The target is SM-20-related protein from Pseudomonadota.

Target sequence: MLTDVVLDQIAEDLSQQSWSVQTDAIPEEFLIALREQLLHMNQQDFQLAGIGRSQDHMLAPSIRRDKVRWIEGETPAERLWLEWAAHLQRGLNRRLFMGLFSFESHFAHYRPGDFYKKHFDAFRPDGLERGARRELSLVVYLNPDWIDGDGGELVLFDPRSDGEICRIHPQYGTVVVFLSTEVPHEVLPAGRDRYSIAGWFRLNGSLAERPDPPR

Starting minibinder sequence: SDEELIREYKDAKRRLITLHYQYAKAYDEGPEENAAALARLRAEMEEIARTYGIEDDLKPSLERMARPA

Structure prediction before any mutation:
Amino acid sequence: MLTDVVLDQIAEDLSQQSWSVQTDAIPEEFLIALREQLLHMNQQDFQLAGIGRSQDHMLAPSIRRDKVRWIEGETPAERLWLEWAAHLQRGLNRRLFMGLFSFESHFAHYRPGDFYKKHFDAFRPDGLERGARRELSLVVYLNPDWIDGDGGELVLFDPRSDGEICRIHPQYGTVVVFLSTEVPHEVLPAGRDRYSIAGWFRLNGSLAERPDPPR
Amino acid sequence: SDEELIREYKDAKRRLITLHYQYAKAYDEGPEENAAALARLRAEMEEIARTYGIEDDLKPSLERMARPA
Repeated sequence: MLTDVVLDQIAEDLSQQSWSVQTDAIPEEFLIALREQLLHMNQQDFQLAGIGRSQDHMLAPSIRRDKVRWIEGETPAERLWLEWAAHLQRGLNRRLFMGLFSFESHFAHYRPGDFYKKHFDAFRPDGLERGARRELSLVVYLNPDWIDGDGGELVLFDPRSDGEICRIHPQYGTVVVFLSTEVPHEVLPAGRDRYSIAGWFRLNGSLAERPDPPR
Repeated sequence: SDEELIREYKDAKRRLITLHYQYAKAYDEGPEENAAALARLRAEMEEIARTYGIEDDLKPSLERMARPA
């Protein structure tokens, strides 16, 4: 599971800069199990990913082209993954004013040349979703032997300056966590298949339904 | 403006994340030794929560940190 040292580091990074990158946060045996499942999955288990939520959800291949397979805890590997995510949720809820309530996640596959243009993970609060909103984004990479020439970086941006702040290779065992409303990001095209798990923690219903700020 | 108020509210929630982290660290290091710092941090968080009407969200957040295992 996660150590207090790693949880403290993630919480500190989120409190100071809104994002964190860790290379030793998930047990090797969990990574092995997830990678083994991934290697035995059929492409027909994946479906094209869309943008937007609920009634605004749509396929937009000019914006993103990855395929996804949602994680429901159906395999031993998925249950290990969900247990680890639950530990992260509890650890962050103890350390930060976040109120993380629920978690959803999927495997993601980017074929060579696939990409995801710059975006925020949280949708605008215009009534599309009631009761829950994405607050924290999580990505774990499953690609061994990734090199600079392969491309496929996750690029994080500063929401105010629009400048690049971090560029992350999707190397096996790398964990990225960031505030969904504060960190715009993109996935650059790669020259090889790129696999990850992407997940989102959502707010407690009462926080998500908080009325407009006082005037 | 409404845009300015929304921004100020987002900044306030962001500040609460930072203050809660500082509170949790001080508590873990020694609640008796850090009693004055804990009181100051809690007072600041409570003032922000009162300003924006989110006291009902702050109280459970601090209880999650302070409860025994």

All structures and outcomes described here are computed predictions, and none has been tested experimentally.

In the R14A variant, the predicted interaction with the target is greatly weakened relative to the starting design, which serves as the baseline. Binder R14, in helix 1, forms a salt bridge with target E182, hydrogen-bonds to target S18 and the backbone of L14 and S15, and rests against S15. Alanine has neither the charge nor the reach for these bonds, and the variant cannot be placed reliably on the target. R14 is retained.

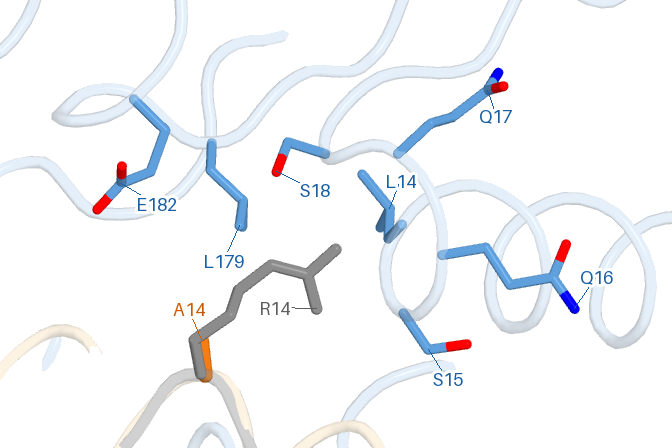
R14A near target L14, S15, S18 and E182, with the old side chain in gray, the new one in orange and target residues in blue. Here and below, any dashes link polar atoms that lie close in one sampled model; a bond that most other predictions lack is treated as absent in the text.

Against the baseline, S61V is predicted to bind much more weakly. Binder S61, in helix 3, lies against target F97, whereas the valine variant has no dependable binding mode. A hydrophobic residue might seem well suited to a phenylalanine neighbor, but the branched side chain may be too bulky for this space. The mutation is dropped.

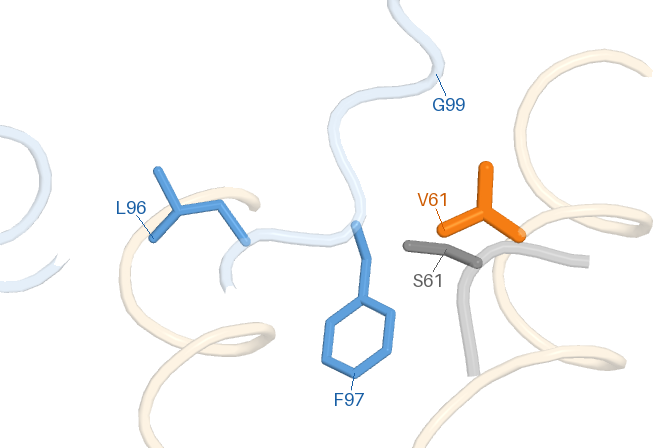
S61V beside target L96, F97 and G99.

Predicted affinity for D28Y is compromised. Binder D28, in helix 1, forms a salt bridge with target R94. Neutral tyrosine cannot supply that charge pairing, which may explain the loss, although the variant's placement is too uncertain to say what the ring touches. D28 stays.

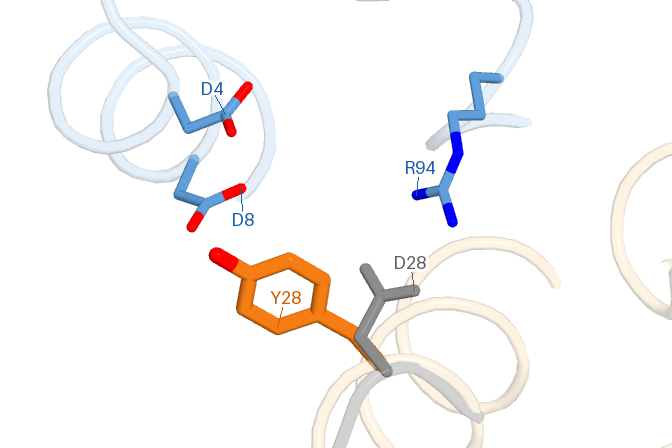
D28Y, laid onto the baseline pose, with target D4, D8 and R94.

Compared with the baseline, the binder carrying Y52H shows a loss of computed affinity. Binder Y52, in helix 2, sits against target P213 and P214. Aromatic rings pair well with proline, and the smaller, more polar histidine probably covers this surface less well. No trustworthy complex emerges for the variant, and Y52 is kept.

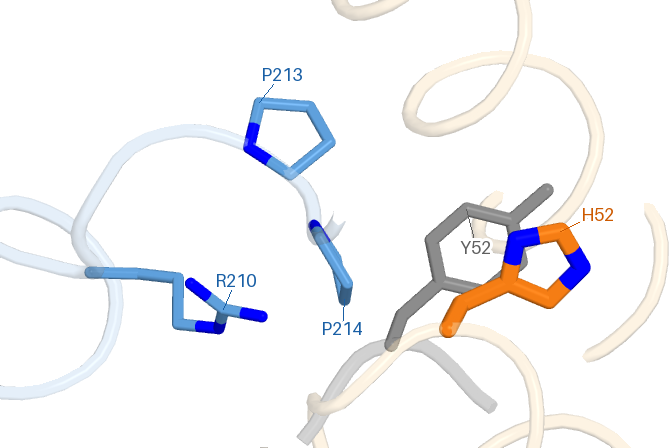
Y52H, superimposed on the baseline pose, with target R210, P213 and P214.

Y21N appears to impair modelled binding severely. Binder Y21, in helix 1, nestles against target A11, E12, S15 and L96 and hydrogen-bonds to E12, while its backbone bonds to that of target R95. Asparagine can form hydrogen bonds but lacks the broad ring that seems to link these two target segments. The variant has no well-defined placement and is set aside.

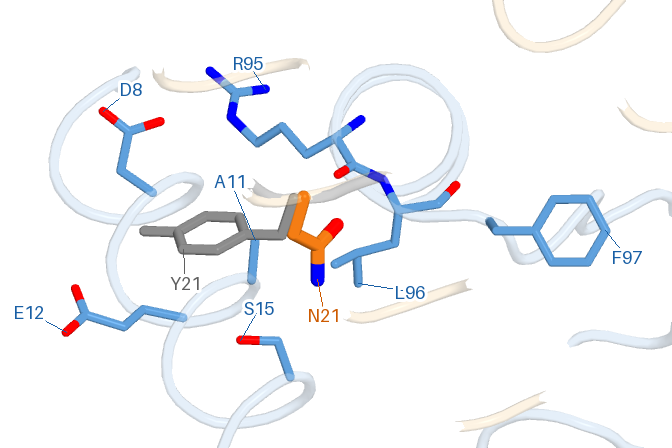
Y21N, laid onto the baseline pose, with target A11, E12, S15, R95 and L96.

In the A24S variant, the predicted interaction with the target is strengthened. At this helix 1 position, alanine and serine both only graze target R94 and R95, and elsewhere binder R14 loses its packing against target S15. A small hydroxyl group may suit the polar surroundings, but the contacts do not explain the gain. The A24S design becomes the baseline.

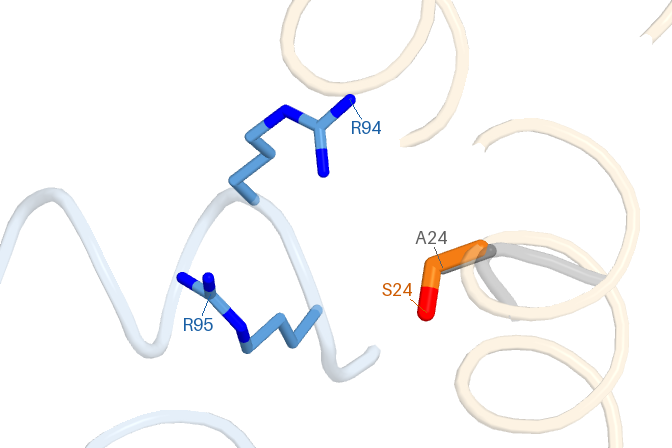
A24S next to target R94 and R95.

Against this new baseline, S61Y is predicted to bind far more weakly. The compact contact between binder S61 and target F97 gives way to a complex of uncertain geometry. With both valine and tyrosine strongly disfavored, the likely reading is that this position has room only for a small side chain. Serine remains.

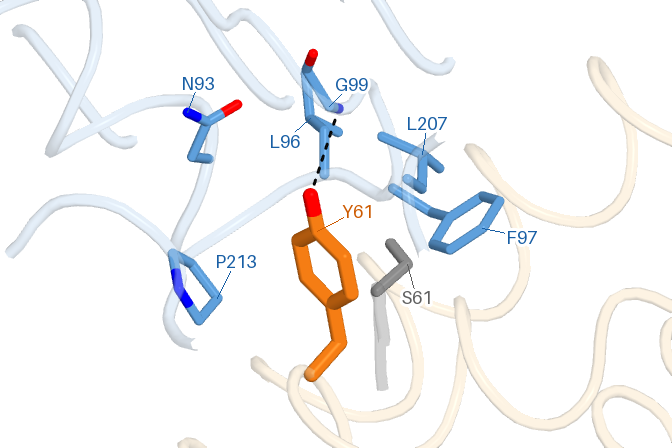
S61Y among target N93, L96, F97, L207 and P213.

Computed affinity for D28L is severely compromised. Leucine resembles aspartate in shape but carries no charge. The binder's salt bridge to target R94 disappears, and L28 makes no lasting contact in its place, so the baseline stands.

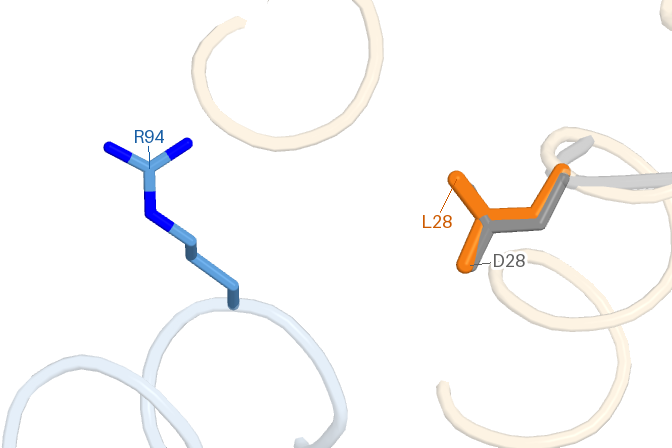
D28L with target R94.

Compared with the baseline, the binder carrying D28I shows a loss of predicted affinity, though a smaller one than with leucine. Isoleucine also gives up the salt bridge to target R94 without finding a stable partner. Binder S24 gains a hydrogen bond to the backbone of target R95, apparently too little to compensate. The tyrosine, leucine and isoleucine results together suggest that the negative charge matters, and D28 is retained.

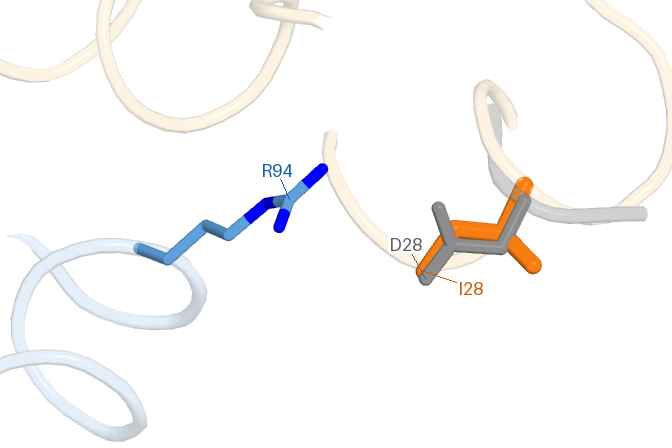
D28I with target R94.

T18I appears to improve modelled binding. Binder T18, in helix 1, hydrogen-bonds to the backbone of target S15 in the starting design, but in the current baseline it only brushes that residue, as does isoleucine. The contacts therefore offer no clear cause. One possibility is that isoleucine, which generally favors helices more than threonine does, steadies helix 1. The baseline becomes T18I/A24S.

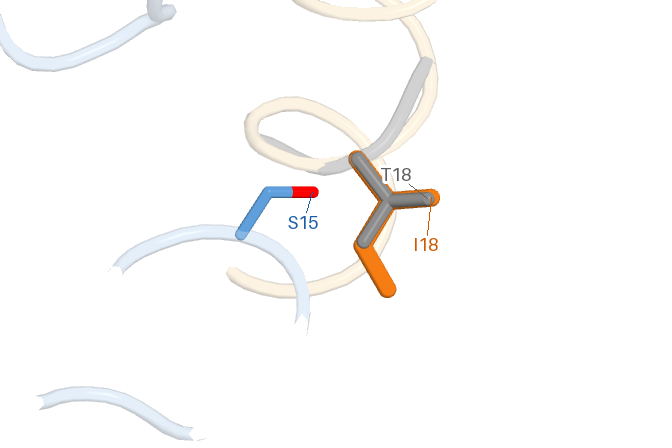
T18I beside target S15.

In the R14T variant, the predicted interaction is greatly weakened. In the baseline, binder R14 still pairs with target E182 and hydrogen-bonds to target S18 and the backbone of L14 and S15. Threonine is polar but short and uncharged, and the variant finds no reliable position on the target. Polarity alone seems insufficient, and the mutation is not kept.

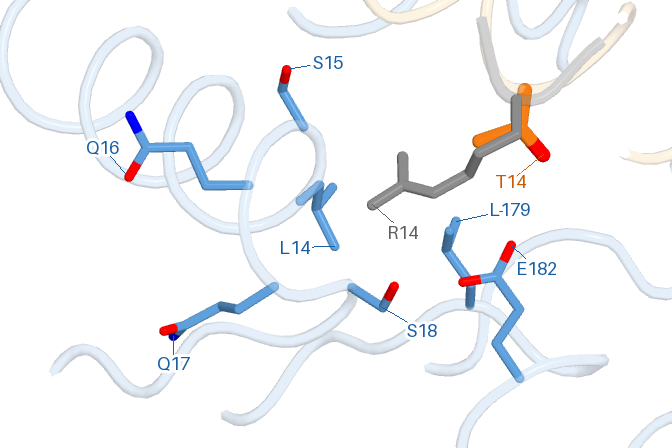
R14T, superimposed on the baseline pose, with target L14, S15, S18 and E182.

Against the T18I/A24S baseline, R14A is again predicted to bind much more weakly. Alanine removes the group that engages target E182, S18 and the nearby backbone, and the binding mode is as uncertain as in the first step. The adopted mutations do not seem to relieve the dependence on this arginine, which stays.

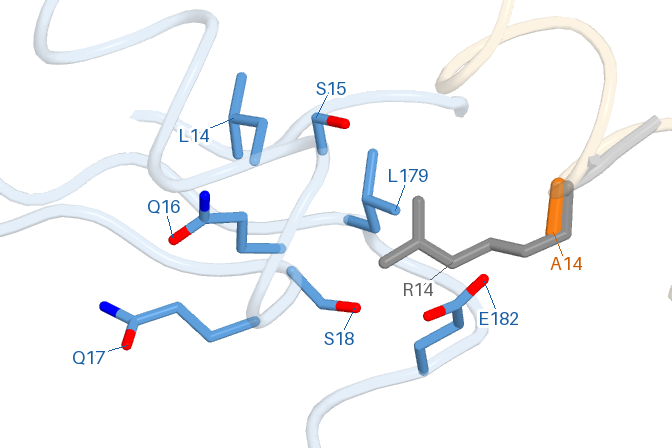
R14A, laid onto the baseline pose, with target L14, S15, S18, L179 and E182.

Predicted affinity for M65V is improved. Binder M65, in helix 3, leans on target R94. Valine keeps that contact and adds a backbone hydrogen bond to the same residue, while binder Y21 regains the hydrogen bond to target E12 seen in the starting design. The shorter side chain may let helix 3 settle closer to the target. M65V is carried forward with T18I/A24S.

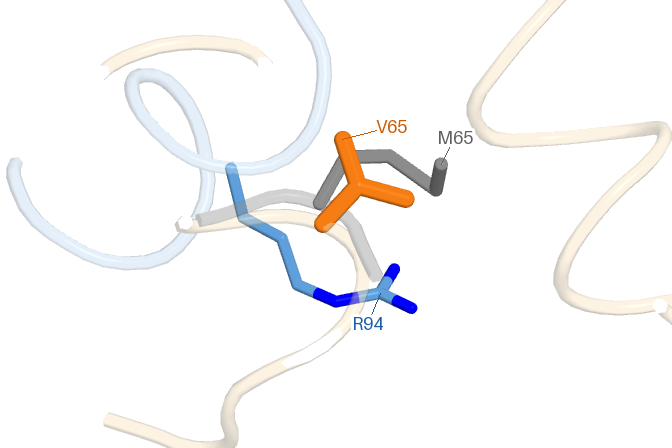
M65V next to target R94.

Compared with this baseline, the binder carrying H20Q shows a large loss of computed affinity. Binder H20, in helix 1, lies against target R95, L96 and F97 and hydrogen-bonds to the R95 backbone. Glutamine can offer similar hydrogen bonds, yet the variant yields no dependable complex, which suggests that the flat, rigid ring is important to the fit. H20 is retained.

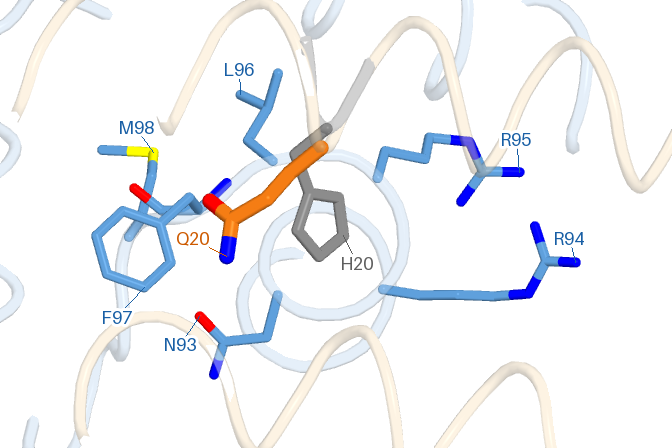
H20Q alongside target R94, R95, L96 and F97.

R64N appears to have essentially no effect on predicted binding. Binder R64, in helix 3, rests on target N93, whereas asparagine only skims N93 and R94. A close approach between the negative charges of binder D28 and target D8 also disappears. These changes may offset each other, or both may be minor. The baseline keeps R64.

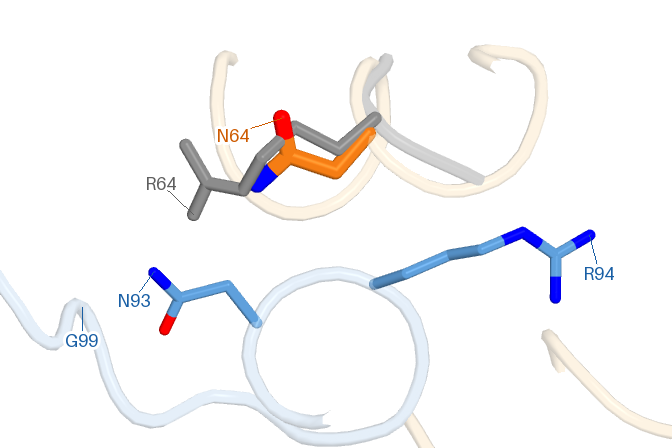
R64N near target N93, R94 and G99.

The best design in the series is T18I/A24S/M65V. It is predicted to bind far better than the starting design, and its interface is modelled with confidence.

Final sequence: SDEELIREYKDAKRRLIILHYQYSKAYDEGPEENAAALARLRAEMEEIARTYGIEDDLKPSLERVARPA

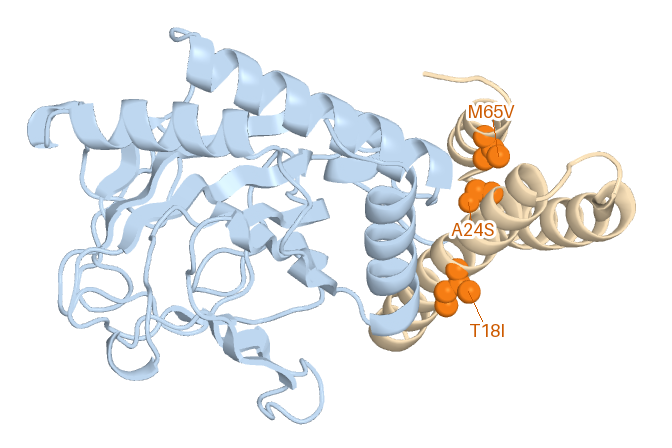
The whole final complex, with the target in pale blue, the binder in pale orange and the side chains of T18I/A24S/M65V as orange spheres.

The predictions favor a binder that covers the hydrophobic patch at target L96 and F97 and anchors itself nearby through complementary charges. Binder L16, H20, I54, D57, L58 and S61 surround target F97, while binder I17, H20 and Y21 cover target L96. Among the residues compared, the preferred ones are the ring-bearing histidine at 20 and tyrosine at 21, a small serine at 61, arginine at 14 to reach target E182 and S18, and aspartate at 28 to pair with target R94. Tyrosine is also favored over histidine at binder position 52, although it is binder Y9 that lies along target P211 to P213 in the final model.

The predicted gains come from lightly engaged binder positions, with isoleucine at 18, serine at 24 and valine at 65, while position 64 accepts either arginine or asparagine. The models argue against shortening R14, replacing the rings at 20 and 21 with amides, enlarging S61 or removing the charge at 28.